Antibody Fv design against rare lipoprotein A

Target, rare lipoprotein A from Hyphomicrobiales: MNPSAMTAAHKTLPLGSKIRVTNQRNGKTIIVRINDRGPFIRGRVLDLSKGAASQLGFIQSGHTNVCFEKIN

Starting Fv: VH: QVQLVQSGAEVKKPGSSVKVSCKASGGNFKLYLLSWVRQAPGQGLEYLGYIDPIFDTANYNEKFKGRVTITADKSTSTAYMELSSLRSEDTAVYYCAREPVTINNSYPTNMVWGQGTMVTVSS VL: DVVMTQSPLSLPVTLGQPASISCRSSQSLVDSDGDTYLNWFQQRPGQSPRRLIYKVSNRDSGVPDRFSGSGSGTDFTLKISRVEAEDVGVYYCMQDLQDTATFGQGTKLEIK

Here is the predicted structure of the unmutated complex.
Amino acid sequence: MNPSAMTAAHKTLPLGSKIRVTNQRNGKTIIVRINDRGPFIRGRVLDLSKGAASQLGFIQSGHTNVCFEKIN
Amino acid sequence: QVQLVQSGAEVKKPGSSVKVSCKASGGNFKLYLLSWVRQAPGQGLEYLGYIDPIFDTANYNEKFKGRVTITADKSTSTAYMELSSLRSEDTAVYYCAREPVTINNSYPTNMVWGQGTMVTVSS
Amino acid sequence: DVVMTQSPLSLPVTLGQPASISCRSSQSLVDSDGDTYLNWFQQRPGQSPRRLIYKVSNRDSGVPDRFSGSGSGTDFTLKISRVEAEDVGVYYCMQDLQDTATFGQGTKLEIK
Repeated sequence: MNPSAMTAAHKTLPLGSKIRVTNQRNGKTIIVRINDRGPFIRGRVLDLSKGAASQLGFIQSGHTNVCFEKIN
Repeated sequence: QVQLVQSGAEVKKPGSSVKVSCKASGGNFKLYLLSWVRQAPGQGLEYLGYIDPIFDTANYNEKFKGRVTITADKSTSTAYMELSSLRSEDTAVYYCAREPVTINNSYPTNMVWGQGTMVTVSS
Repeated sequence: DVVMTQSPLSLPVTLGQPASISCRSSQSLVDSDGDTYLNWFQQRPGQSPRRLIYKVSNRDSGVPDRFSGSGSGTDFTLKISRVEAEDVGVYYCMQDLQDTATFGQGTKLEIK
């Protein structure tokens, strides 16, 4: 796995799907490609790669303050 | 602040169906799972299922197999729970709850609960 | 389904004294990320449930610090260091590791 890639894991979205993720705390927005399955934990809807999380400024907050939408 | 307001109490006959609504005000409806929990009089809490309004995917407690349907209308920020083939043991208060989604190992925010809807099933 | 078993089911307590409620799960609540998905809820008479504790020991916002949670794996405890009159109600443990969440039977806390 390439942790610098702009990718994410999702339970059911087709692999190759793209979604837009916005960090509502800082206003940053990224686009990630779904390239993996999971996470399989109730309520966890997405696992971002390290690179994607860094670009979103997400890891530093520790709180879930994001929204996302599918890109067709 | 986010509020969940549920539809009013219902009295139903056995064999019929009930549909309870849960309207969210405030916040972004798409950021949360909407869950349903019930509580029979004098009894504990029992989980029914949830819906993810972003992807329109629902998950149900197997115990209610085929009798429960959970839906969401994003345009009105309203979730619905429909229970069919009602029995007297379905008499309960039905709660909706908003559960925050999480991403990576983030911490969840607080839950929000509706006020509850009493459903009475009697002949 | 994960079965959650609480004890005691009834807990009379003198005001100002500590209270302790146990919860056991039928299987480990630890996920591959090392987190443990055990929560505690309070339901005051006539009210909707309220989450007190998530992930074993983390208090929700607005929950007094007299409430604490501990435990690991399958054995968990909720403690109230000094019971106040407003603590009357029913307490539930709940696992949310799996998509079908499950609750313990409840522990009714009363002031004697």

The site combines hydrophobic residues (L46, F58, V66, F68) with a loop carrying R42 and R44. At the start, CDR-H3 runs along G43 to L48, while both antibody chains meet the arginines. Binder residues are marked VH or VL and numbered sequentially along each chain; unmarked residues are the target's. All structures and binding effects here are computed rather than measured, with each outcome resting on how a structure prediction model rates the interface.

1. Problem: VH N104 hydrogen bonds along R44 to L48, VH S106 contacts F58 and T64, and VL Y37 contacts I41 and R44. What does VH N104S + VH S106N + VL Y37F do? Solution: The predicted effect is negative, so the starting Fv remains the working design. No reliable pose emerges. Losing the tyrosine hydroxyl and shortening the asparagine may cost hydrogen bonds, but the changes cannot be separated.

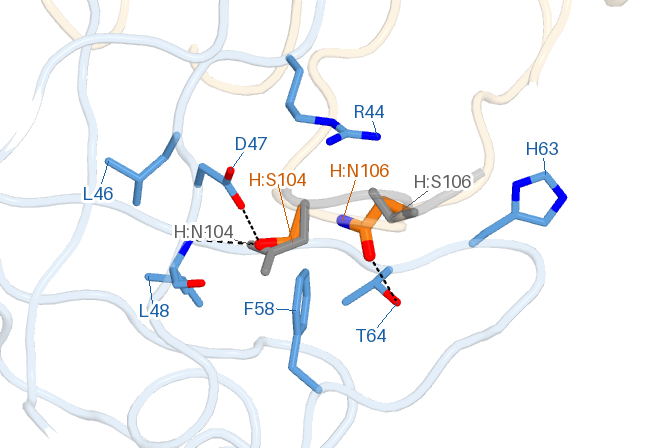
VH N104S + VH S106N near R44, L48, F58 and T64, with old side chains gray, new ones orange and target residues blue. The close-ups each come from a single predicted structure, whose polar contacts are dashed; the description keeps to bonds found in a majority of the models.

2. Problem: VH P100 grazes G43, while VL L97 and VL D99 hydrogen bond to R42 through their backbones. How does VH P100K + VL L97I + VL D99E fare? Solution: It is predicted to improve binding greatly and becomes the working design. VL E99 lies against K11 and F40 and bonds to the F40 backbone, while VH K100 and VL I97 make only glancing contacts. R42 gains VH Y50 and VL D96 as partners but loses its bond to VH Y47. Glutamate's longer reach toward K11 may help, though no change is tested alone.

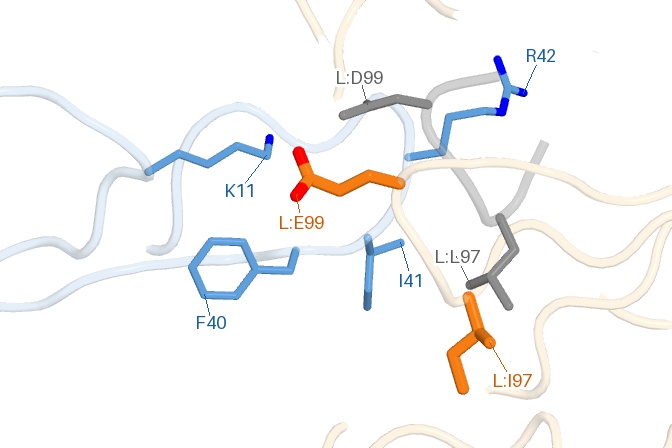
VL D99E + VL L97I beside K11, F40, I41 and R42.

3. Problem: VH T102 pairs with the backbone of G43 and V45, its hydroxyl also bonding to G43, and VH Y107 rests on S61 and G62. What follows from VH T102I + VH Y107M? Solution: The variant is predicted to destabilize the complex. Isoleucine keeps the backbone pairing, and methionine contacts S61 through H63. The missing hydroxyl bond may outweigh the added packing.

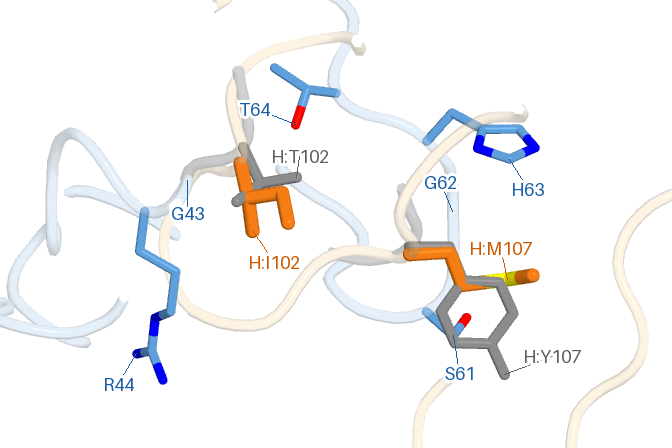
VH T102I + VH Y107M with G43, R44 and S61 to T64.

4. Problem: VL D96 forms a salt bridge with R42, VL I97 brushes F40 and I41, and VL E99 meets K11 and F40. What about VL D96Y + VL I97W + VL E99K? Solution: The predicted effect is strongly negative, and the Fv cannot be placed with confidence. Removing two acids beside basic target residues probably spoils the charge match, and the large rings may crowd the loop.

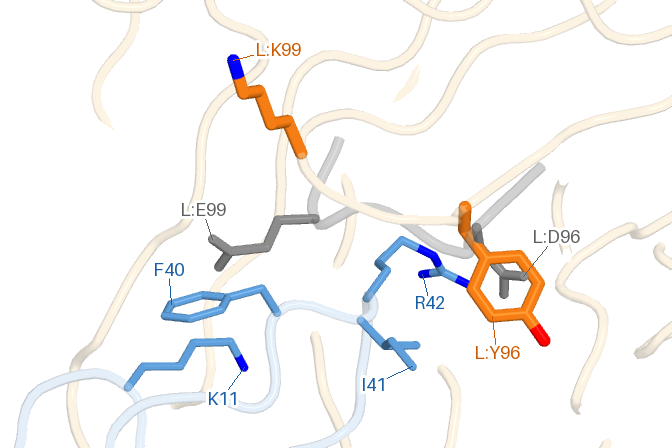
VL D96Y + VL E99K, overlaid on the working design's pose, near K11, F40, I41 and R42.

5. Problem: VH V101 sits against V45, and VH N105 hydrogen bonds to Q60. How does VH V101L + VH N105V compare? Solution: It is predicted to impair binding severely. Leucine still meets V45, but valine only skims R44, and CDR-L3 loses three backbone bonds to R42 and F40. One inference is that the larger leucine shifts the target loop, although the lost Q60 bond may also matter.

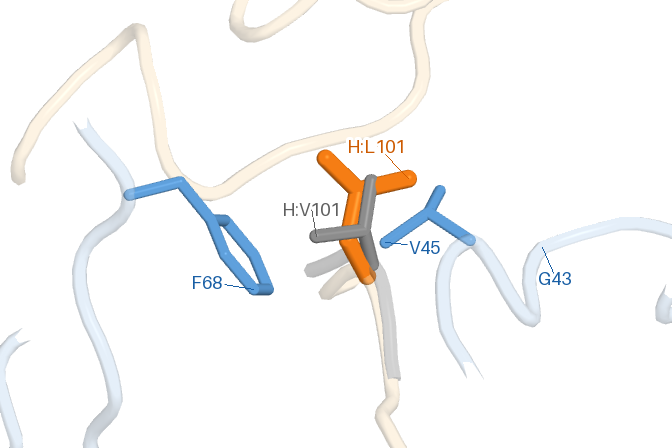
VH V101L among G43, V45 and F68.

6. Problem: VH T57 lightly touches T12, and VH S106 hydrogen bonds to T64. What is expected of VH T57S + VH S106R? Solution: The pair is predicted to destabilize the complex greatly. VH S57 has no lasting contact, while arginine lies on F58 and G62 and bonds to the F58 and S61 backbone. VL D96 loses its backbone bond to R42. Arginine may be awkward near a basic site, but the contacts do not clearly explain so large an effect.

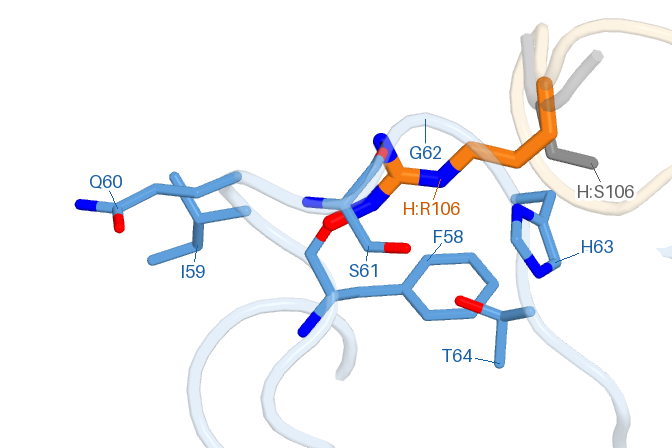
VH S106R alongside the target loop from F58 to T64.

7. Problem: VH D52 just reaches V45, and VH T109 has no consistent target contact. What does VH D52E + VH T109S do? Solution: The predicted effect is positive, and both changes enter the working design. VH E52 forms a salt bridge with K11 and rests against V45. VH Y50 also bonds to K11, although CDR-L3 gives up two backbone bonds. The extra methylene plausibly brings the acid within reach of the lysine, but a contribution from VH S109 cannot be excluded.

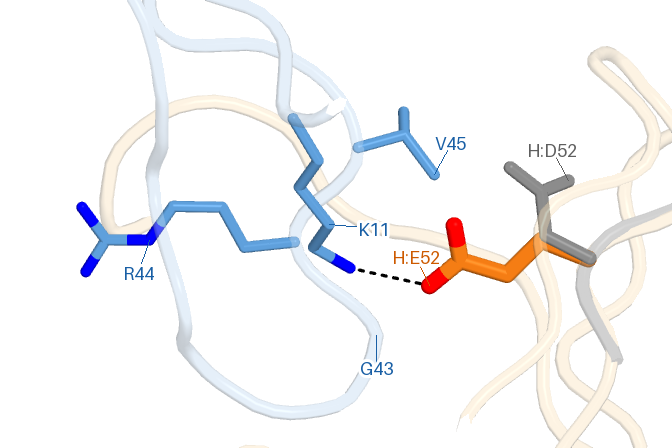
VH D52E near K11, G43, R44 and V45.

8. Problem: VH S35 hydrogen bonds to R42, and VH N104 nestles against D47, L48 and F58 amid several hydrogen bonds. How does VH S35F + VH N104F fare? Solution: It is predicted to impair binding sharply, with no dependable pose to inspect. Phenylalanine supplies no side-chain hydrogen bond and may be too large for either polar niche.

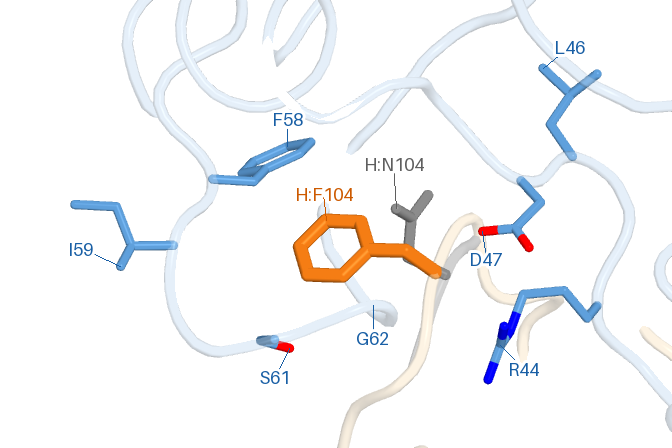
VH N104F with R44, L46, D47 and F58.

9. Problem: The VH N104 side chain bonds to the L48 backbone, and VL D96 pairs with the charge of R42. What follows from VH N104G + VL D96E? Solution: A large negative effect is predicted, and the binding geometry is uncertain. Glycine removes the amide and may loosen CDR-H3. Glutamate preserves the charge but could position it poorly.

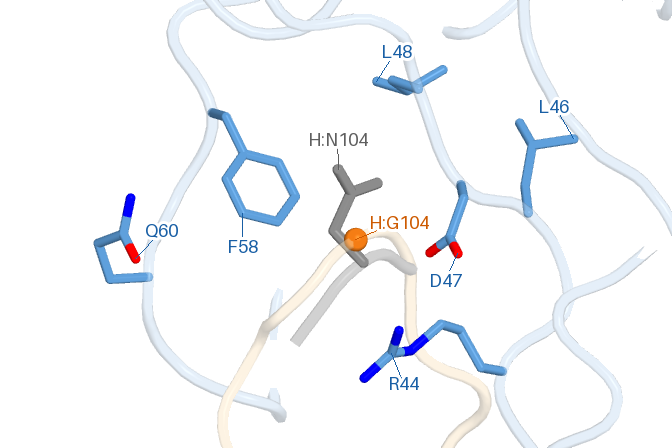
VH N104G beside R44, L46, D47, L48 and F58.

10. Problem: VH L31 covers C67 and F68, VH I103 sits among L46, F58, T64, V66 and F68, and VL Y54 grazes H63. What about VH L31F + VH I103T + VL Y54E? Solution: The variant is predicted to destabilize the complex severely. VH F31 keeps the same partners, and VL E54 makes no stable contact. VH T103 retains only L46 and F68, and neighboring VH N104 loses its backbone bonds. A polar hydroxyl probably suits this hydrophobic patch poorly.

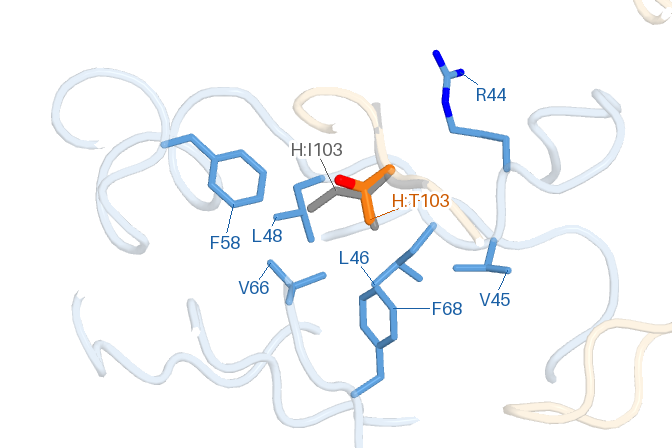
VH I103T among L46, L48, F58, V66 and F68.

11. Problem: VH S35 bonds to R42, VH N105 now only brushes R44 and Q60, and VH S106 leans on F58. How does VH S35K + VH N105G + VH S106N compare? Solution: The predicted effect is strongly negative, and no trustworthy pose results. Lysine would put positive charge beside R42, so repulsion is a plausible cause, perhaps compounded by a more flexible CDR-H3.

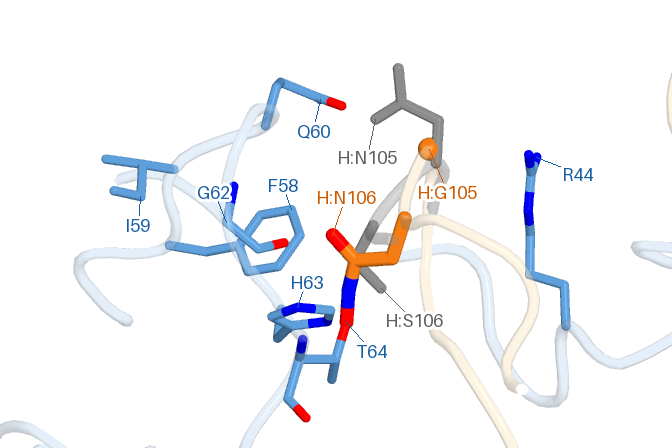
VH S106N + VH N105G near R44, F58, Q60 and T64.

12. Problem: VH N104 bonds to R44, L46, D47 and L48, and VL Q98 pairs with the R42 backbone. What is expected of VH N104R + VL Q98W? Solution: Together they are predicted to impair binding greatly. Arginine keeps only the F58 contact, and tryptophan scarcely reaches F40 and R42. Both positions lose their hydrogen bonds, suggesting that the larger side chains cannot sit as the originals do.

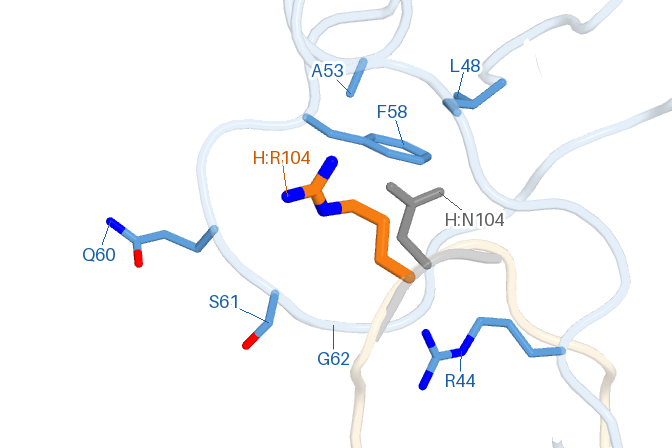
VH N104R with R44, L48, A53 and F58.

13. Problem: VH K100 has no persistent target contact, while VL D96 and VL Q98 both hold R42. What does VH K100N + VL D96W + VL Q98E do? Solution: This combination is predicted to destabilize the complex strongly, leaving its arrangement unresolved. Tryptophan cannot form the salt bridge, and an acid two positions along apparently does not compensate.

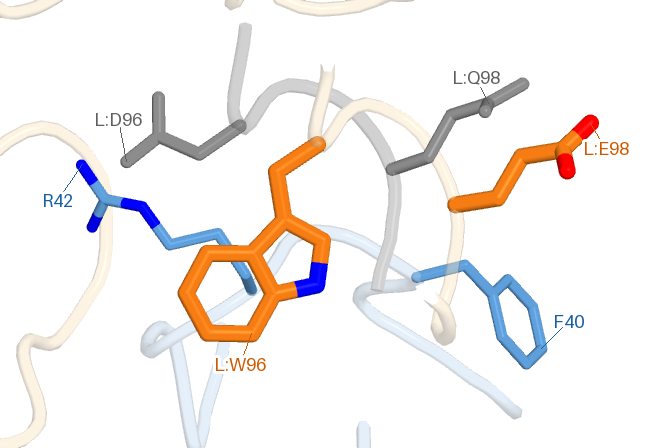
VL D96W + VL Q98E beside F40 and R42.

14. Problem: VH N104 contacts R44, L46, D47, L48 and F58, and VL Q98 bonds to R42 through its backbone. How does VH N104T + VL Q98G fare? Solution: The predicted effect is negative. Glycine preserves the R42 bond. Threonine keeps the bonds to L46 and L48 but loses those to R44 and D47, and the salt bridge from VL D31 to R44 disappears. Threonine seems only a partial substitute for asparagine.

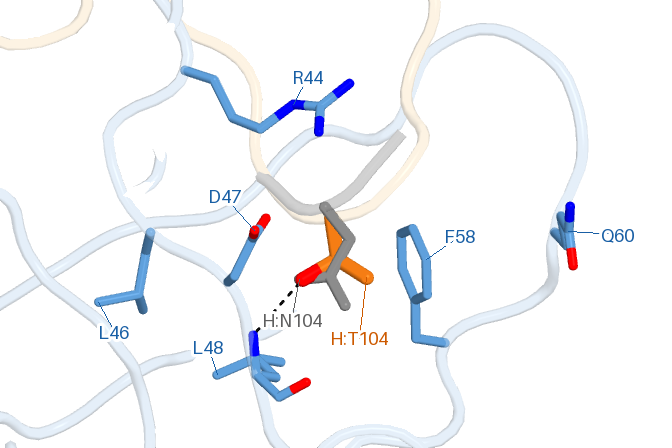
VH N104T near R44, L46, D47, L48 and F58.

15. Problem: VH N105 lies loosely by R44 and Q60, as VL I97 does by F40 and I41. What follows from VH N105E + VL I97L? Solution: The pair is predicted to impair binding. Both new residues remain peripheral, and glutamate forms no salt bridge with R44. VH T102 loses a bond to G43 and VH N104 one to R44, which may reflect a displaced CDR-H3.

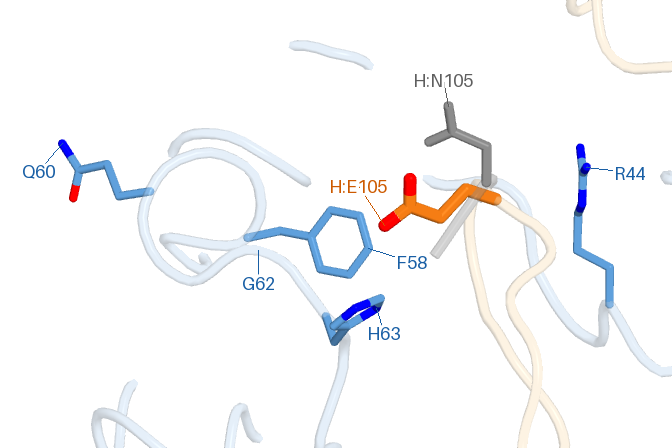
VH N105E with R44, Q60, G62 and H63.

16. Problem: VH T57 skims H10, K11 and T12, and VL D96 makes its salt bridge with R42. What about VH T57A + VL D96N? Solution: The predicted effect is large and negative. Alanine has no steady partner. Asparagine still lies against R42, but the salt bridge is gone, as is the VL Q98 backbone bond. Since asparagine nearly matches aspartate in shape, lost charge is the likeliest cause, though the alanine may contribute.

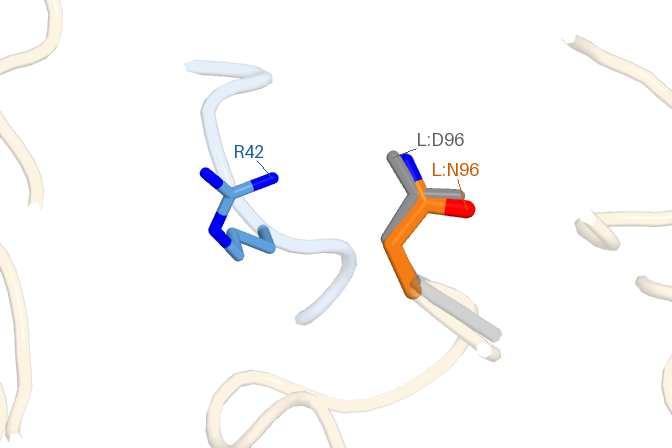
VL D96N next to R42.

17. Problem: VH Y50 bonds to K11 and flanks R42, VH I103 occupies the hydrophobic patch, and VH N105 grazes R44 and Q60. How does VH Y50A + VH I103V + VH N105V compare? Solution: Predicted binding is essentially unchanged, and the working design is retained. Alanine loses the tyrosine's contacts, while VH Y47 gains a bond to R42. VH V103 meets L46, L48, F58 and F68, and VH V105 stays peripheral. Valine appears adequate for the patch, although opposing effects could cancel.

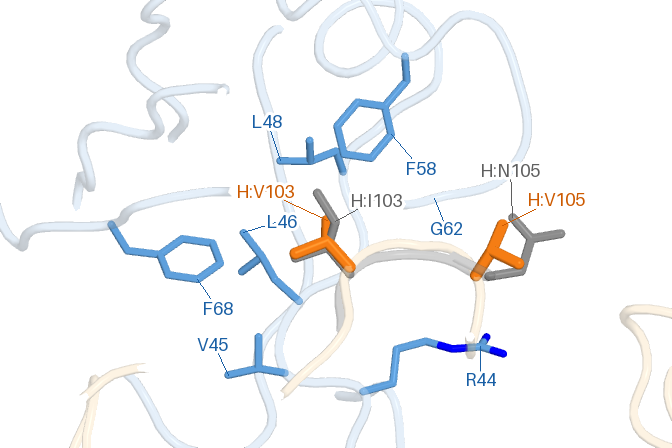
VH I103V + VH N105V among R44, L46, L48, F58 and F68.

The best design overall carries VH D52E + VH P100K + VH T109S + VL L97I + VL D99E, from variants 2 and 7. It is predicted to bind far better than the starting Fv, with moderate confidence in the modelled interface.

Final Fv: VH: QVQLVQSGAEVKKPGSSVKVSCKASGGNFKLYLLSWVRQAPGQGLEYLGYIEPIFDTANYNEKFKGRVTITADKSTSTAYMELSSLRSEDTAVYYCAREKVTINNSYPSNMVWGQGTMVTVSS VL: DVVMTQSPLSLPVTLGQPASISCRSSQSLVDSDGDTYLNWFQQRPGQSPRRLIYKVSNRDSGVPDRFSGSGSGTDFTLKISRVEAEDVGVYYCMQDIQETATFGQGTKLEIK

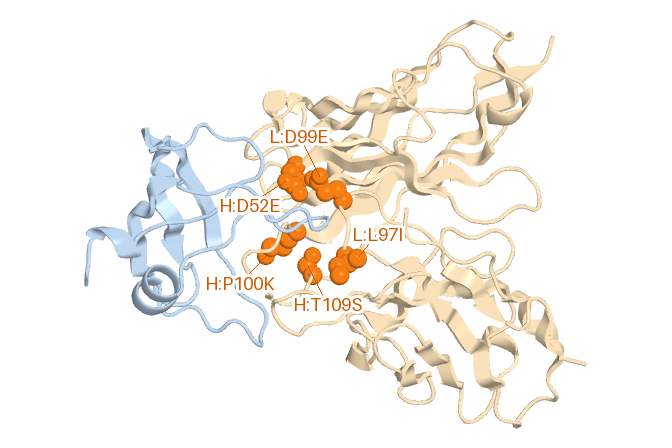
The whole final complex, with the target pale blue, the binder pale orange and side chains that differ from the start as orange spheres.

The predictions favor a binder that meets this target's basic residues with well-placed acids. VL D96 and VH E99 pair with R42, supported by the small, polar VH S35, while VL D31 and VL D33 pair with R44. Glutamate appears to reach K11 better than aspartate from VH 52 and VL 99.

They also favor a CDR-H3 that follows the target backbone: compact valine at VH 101, threonine's hydroxyl at VH 102, a branched hydrophobic residue at VH 103 and asparagine at VH 104, where every replacement tried belongs to a poorer variant. VH L31, VH I54 and VH F55 add hydrophobic cover around F68.

The predictions argue against replacing VL D96, adding bulk or positive charge at VH 35, making VH 103 polar, or enlarging VH S106. Because every variant combines changes, each preference is an inference. Overall, new packing seldom appears to repay the loss of the hydrogen bonds and salt bridges along R42 to L48.